# Mutations in a minibinder against a PadR family regulator

The target is a PadR family transcriptional regulator from the Terrabacteria group.

Target sequence: MESRYEKKIYLSFLSIHILYHASIDPIYGSWMIEELQHHGYQVGPSHIYPLLKEMVDEGLLVCIENSDSGRMRKYYSITDKGIGLFQQLNEKITELSHEIHQKKIGGQHE

Starting binder sequence: SPPSPSMRAALDKAMLALKEAIDAGEKNLDTEEMLRALRRKPSGELGDPDPNDTFKLNSDQLAVHKIFMAFPYLGKSLQEVYDYLKKIRNQ

Predicted starting complex, target first:
Amino acid sequence: MESRYEKKIYLSFLSIHILYHASIDPIYGSWMIEELQHHGYQVGPSHIYPLLKEMVDEGLLVCIENSDSGRMRKYYSITDKGIGLFQQLNEKITELSHEIHQKKIGGQHE
Amino acid sequence: SPPSPSMRAALDKAMLALKEAIDAGEKNLDTEEMLRALRRKPSGELGDPDPNDTFKLNSDQLAVHKIFMAFPYLGKSLQEVYDYLKKIRNQ
């Protein structure tokens, strides 16, 4: 049985993925869903679109519509606030990864 | 081939914003500042978002914005993105 705490952790990982990809290039919802599924996440529109909306509301992303398209596709571009948050999170992720994979050199307990 | 009039207009707006930031000594130009610059009105006023905090862009404006977003990721300066847009402008 998936706990509420496990869900919270996975949603955080999805949010970090969104920030990373938006820091490279404007993204759109269906692209982000496919990208996350490629990384092994079981996600769909019901997970991704609420996250995108929350991130816009929090000023981490801005929404762009292409007025020329026959289909109104929404793109999401990262803001300076979003970049700052991603950079802070990336530093912490790097530190944690190093701690988890750290080995003692020399192997001595003495 | 030379850029269309629509592409040239988008490039000119982005290049003006970059030039202004460079002349002001800024190292960065915010995403929202670029979007407002791309939506600059004929009067010269920057373009606020539409209702619901959405920036409507034509395809050429979006393409220029995507180029702008790529340069910080690649470690490029504002001057380098300006110079690249100028090359496209003058094809």
């Amino acid at each position: 049985m998936e706990s509420r705490y496990e869900k919270k952790i996975y949603l955080s990982f999805l949010s970090i993925h969104i920030l990373y990809h938006a820091s490279i290039d404007p993204i759109y919802g269906s692209w982000m869903i496919e990208e996350l599924q490629h990384h092994g996440y079981q996600v769909g529109p019901s997970h991704i679109y609420p996250l995108l909306k929350e991130m816009v509301d929090e000023g981490l992303l801005v929404c762009i519509e292409n007025s020329d398209s026959g289909r109104m596709r929404k793109y999401y571009s990262i803001t300076d606030k979003g970049i700052g948050l991603f950079q802070q999170l990336n530093e912490k992720i790097t530190e944690l990864s190093h701690e988890i994979h750290q080995k003692k050199i020399g192997g001595q307990h003495e | 081939s030379p850029p269309s009039p629509s592409m040239r207009a988008a490039l000119d707006k982005a290049m003006l914003a970059l030039k202004e930031a460079i002349d002001a000594g800024e190292k960065n130009l915010d995403t929202e500042e670029m979007l407002r610059a791309l939506r600059r009105k004929p009067s010269g006023e920057l373009g606020d978002p539409d209702p619901n905090d959405t920036f409507k862009l034509n395809s050429d404006q979006l393409a220029v914005h995507k180029i702008f977003m790529a340069f910080p990721y690649l470690g490029k300066s504002l001057q380098e993105v300006y110079d690249y847009l100028k090359k496209i402008r003058n094809q």

However plausible they look, all structures and binding effects here are computed predictions, not measurements.

## Trial 1: L35Y

For the binder carrying L35Y, predicted association with the target is strongly disfavored relative to the starting design. Leu35, in binder helix 2, rests against target Val62 and Ile64. With tyrosine, the binder cannot be placed reliably, perhaps because the larger ring does not fit this hydrophobic patch. Leu35 stays.

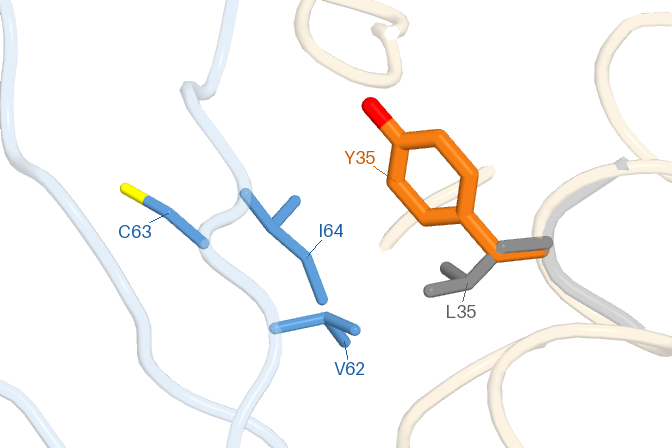
L35Y laid onto the starting pose near target Val62, Cys63 and Ile64, with the old side chain gray, the new one orange and target residues blue. Throughout, dashed lines are the polar contacts of just the one model drawn; only those that persist from model to model count as bonds in the text.

## Trial 2: P72K

Note on P72K: predicted binding goes up sharply. Pro72, in binder helix 3, has no consistent target contact, whereas Lys72 forms a salt bridge with target Asp80 and lies against Ile83. Binder Asn28 also gains a hydrogen bond to target Asp80, and binder Met69 and Tyr73 reach target Ile78 and Ser23, respectively. Both the charge pairing and the removal of a helix-straining proline may contribute. P72K enters the working design.

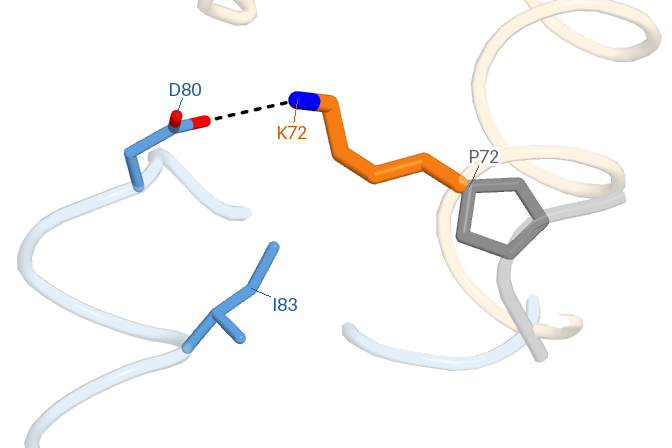
P72K with target Asp80 and Ile83.

## Trial 3: A70R

With A70R in place, the binder is predicted to match the working design. Ala70, in binder helix 3, only grazes target Ile24. Arginine adds a salt bridge to target Asp25, while binder Thr54 loses contact with target Ile64. The new charge pair may only just repay the cost of shedding water and ordering a long side chain. Ala70 stays.

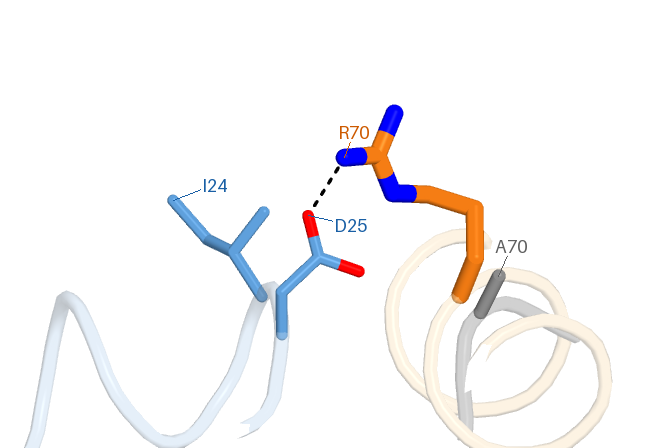
A70R with target Ile24 and Asp25.

## Trial 4: Y73R

For the Y73R binder, modelled association is less favorable than for the working design. Tyr73, in binder helix 3, covers target Ser23 and Ile24, but arginine keeps only Ile24. Binder Thr31 and Met69 also lose their packing against target Ile78. A flat ring probably suits this uncharged spot better than a flexible, charged chain, and Tyr73 is kept.

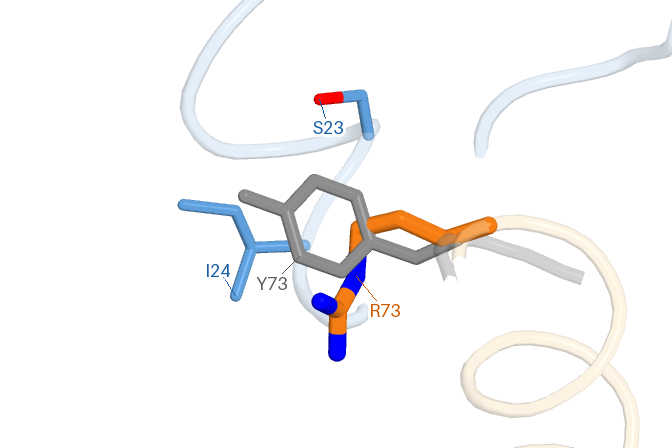
Y73R with target Ser23 and Ile24.

## Trial 5: M69R

Note on M69R: computed binding goes down. Met69, in binder helix 3, leans on target Ile78. Arginine instead hydrogen-bonds to the backbone of target Ser23 and meets Pro26. Binder His65 gains packing against target Ile64 and Ser77, but binder Lys72 leaves target Ile83. The lost nonpolar contacts seem to outweigh the gains, so Met69 stays.

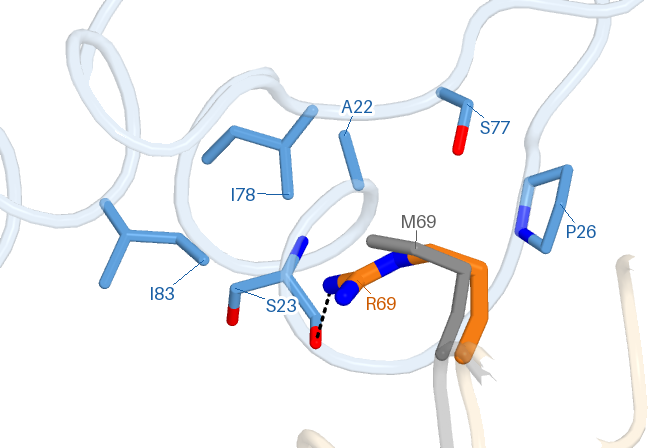
M69R with target residues including Ser23, Pro26, Ile78 and Ile83.

## Trial 6: D53G

With D53G in place, the binder is expected to outbind the working design. Asp53, in a binder loop, brushes target Cys63, and glycine makes similarly faint contact with Val62 and Cys63. The contacts do not explain the gain. Glycine might ease the turn into binder strand 1, or losing a negative charge might help near an acidic target surface. D53G joins P72K in the working design.

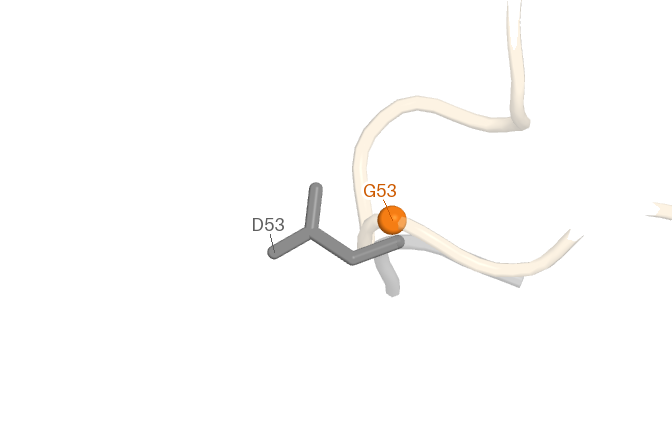
D53G, with no target residue close enough to be drawn.

## Trial 7: T31Y

For the binder carrying T31Y, predicted association is disfavored relative to the working design. Thr31, in binder helix 2, sits against target Ile78 and hydrogen-bonds to that residue's backbone and to Asp80. Tyrosine spreads over target Ile78, Thr79, Asp80 and Ile83, but of the hydrogen bonds, only that from its backbone to Asp80 survives.

Among other shifts, binder His65 loses its bond to target Ser77, and binder Asp30 nears the like-charged target Asp80. Broader coverage apparently cannot replace a well-placed hydroxyl. Thr31 stays.

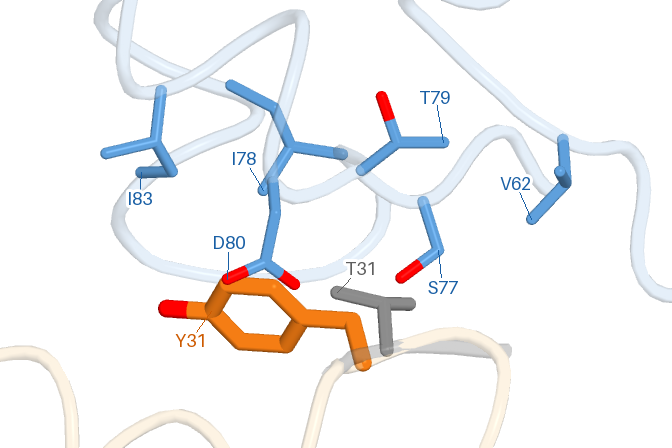
T31Y with target residues including Ile78, Thr79, Asp80 and Ile83.

## Trial 8: T31K

Note on T31K: predicted binding drops steeply. Lysine touches target Ile78 and Ile83 but retains none of threonine's hydrogen bonds and forms no salt bridge with target Asp80. That aspartate also loses its bond to binder Asn28 and again has binder Asp30 close by. Together with T31Y, this suggests that the site needs short-range hydrogen bonding that long side chains cannot supply. Thr31 is kept.

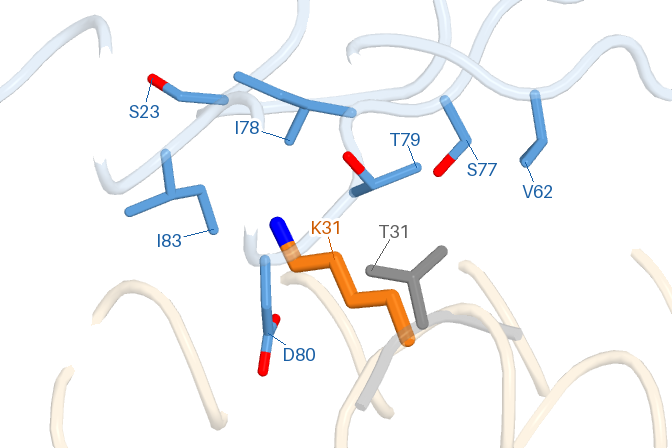
T31K with target residues including Ile78, Asp80 and Ile83.

## Trial 9: H65Q

With H65Q in place, the modelled binder underperforms the working design. His65, in binder helix 3, hydrogen-bonds to target Ser77, and so does glutamine, while binder Met69 gains contact with target Pro26. These contacts leave the decline unexplained, though the rigid histidine ring may hold the bond in place more readily. His65 stays.

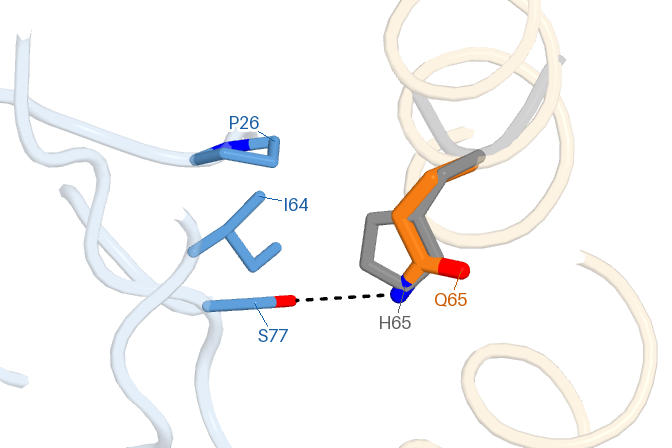
H65Q with target Pro26, Ile64 and Ser77.

## Trial 10: S59D

For the S59D binder, computed association is on par with the working design. Ser59, in binder helix 3, hydrogen-bonds to target Asn66 and Asp68. Aspartate keeps the Asn66 bond and the backbone bond to Asp68, but replaces the side-chain bond to Asp68 with a close approach of like charges. The contacts do not show why this is tolerated. Ser59 stays.

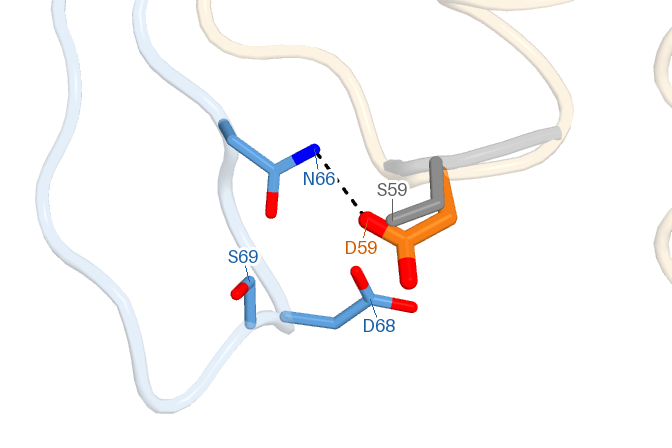
S59D with target Asn66, Asp68 and Ser69.

## Trial 11: F55P

Note on F55P: predicted binding falls. Phe55, in binder strand 1, touches target Val62 and pairs backbone to backbone with Cys63 and Glu65. Proline preserves the Val62 contact and the Glu65 bond but loses the bond to Cys63. Its backbone nitrogen has no hydrogen to donate, which likely weakens the strand pairing. Phe55 is retained.

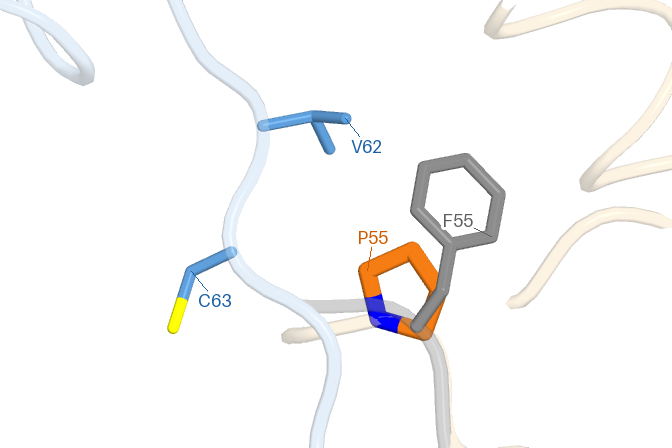
F55P with target Val62 and Cys63.

## Trial 12: K56R

With K56R in place, the binder is expected to match the working design. Lys56, in binder strand 1, forms a salt bridge with target Glu65, which arginine only skims. The bridge therefore seems to contribute little, although the retained positive charge may still help at a distance. Lys56 stays.

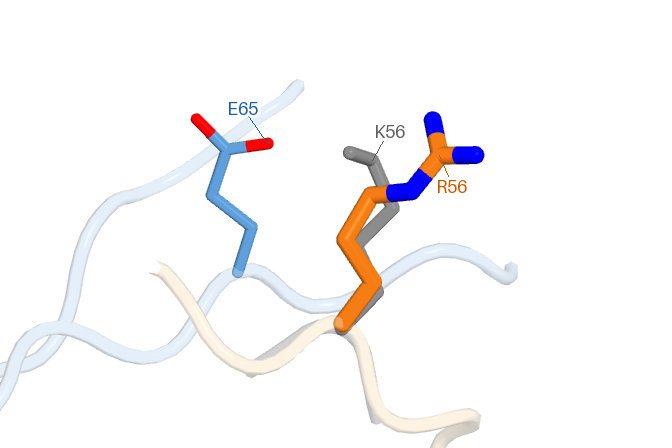
K56R with target Glu65.

## Trial 13: T54V

For the binder carrying T54V, predicted association is level with the working design. Thr54, in the loop before binder strand 1, lies along target Cys63, Ile64 and Glu65. The similarly shaped valine keeps Cys63 and Glu65, and binder Glu32 gains contact with target Val62. The hydroxyl appears dispensable here, but T54V is not carried forward.

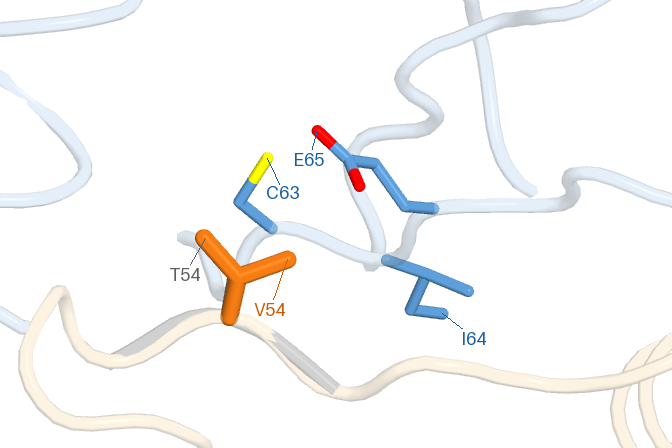
T54V with target Cys63, Ile64 and Glu65.

## Trial 14: N58S

Note on N58S: computed binding stays put. Asn58, in the loop between binder strand 1 and helix 3, has only marginal contact with target Asn66 and Asp68. Serine adds a backbone hydrogen bond to target Ser67, which may simply replace a bond to water. Asn58 stays.

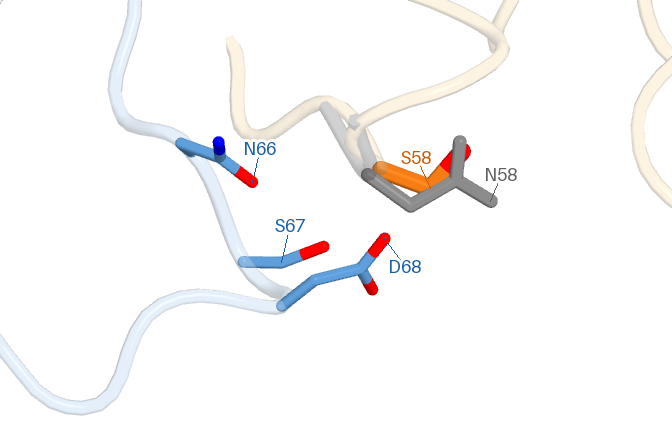
N58S with target Asn66, Ser67 and Asp68.

## Trial 15: N58Y

With N58Y in place, the binder is predicted to equal the working design. Tyrosine settles against target Asp68, which binder Asn58 hardly reaches. Since small and large replacements fare alike, this loop side chain is probably peripheral. Asn58 is again kept.

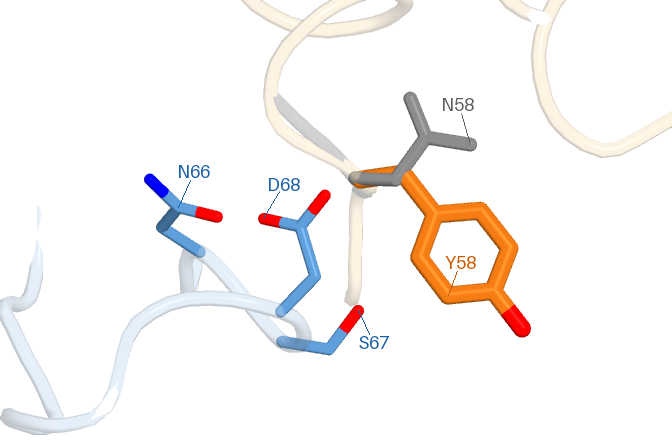
N58Y with target Asn66, Ser67 and Asp68.

## Trial 16: T54R

For the T54R binder, modelled association is on par with the working design. In this binder loop, arginine keeps threonine's contacts with target Cys63 and Glu65, loses Ile64 and adds a salt bridge to Glu65. It also approaches target Lys74, so attraction and repulsion may cancel. Thr54 stays.

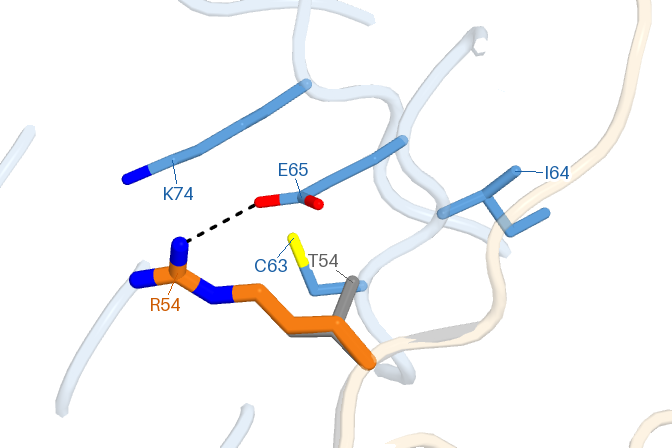
T54R with target Cys63, Ile64, Glu65 and Lys74.

## The final design and what the target wants

The best design in the series is P72K+D53G, which has a confidently modelled interface and is predicted to bind far better than the start.

Final binder sequence: SPPSPSMRAALDKAMLALKEAIDAGEKNLDTEEMLRALRRKPSGELGDPDPNGTFKLNSDQLAVHKIFMAFKYLGKSLQEVYDYLKKIRNQ

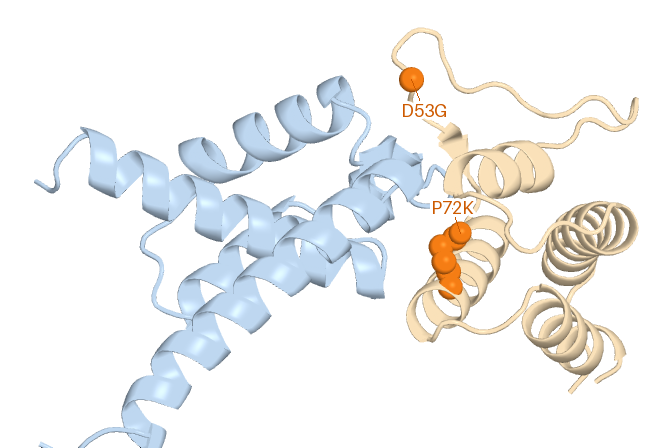
The whole final complex, with the target pale blue, the binder pale orange and the P72K+D53G changes as orange spheres.

The predictions favor a binder that pairs a strand with the target's Cys63 to Ser67 stretch through the backbones of binder Phe55 and Leu57. Leucine at binder position 35 covers target Val62 and Ile64, and glycine is preferred to aspartate at binder position 53. Around target Ile78, Asp80 and Ile83, they favor a short hydrogen-bonding threonine at binder position 31, a nonpolar methionine at 69 and a positive lysine at 72. Binder His65 suits target Ser77, and the ring of binder Tyr73 suits target Ser23 and Ile24.

They disfavor proline at binder positions 55 and 72, tyrosine at 35, long side chains at 31, glutamine at 65 and arginine at 69 or 73. Binder positions 54, 56, 58, 59 and 70 tolerate the mutations tried, but extra salt bridges from 54 or 70 bring no predicted gain.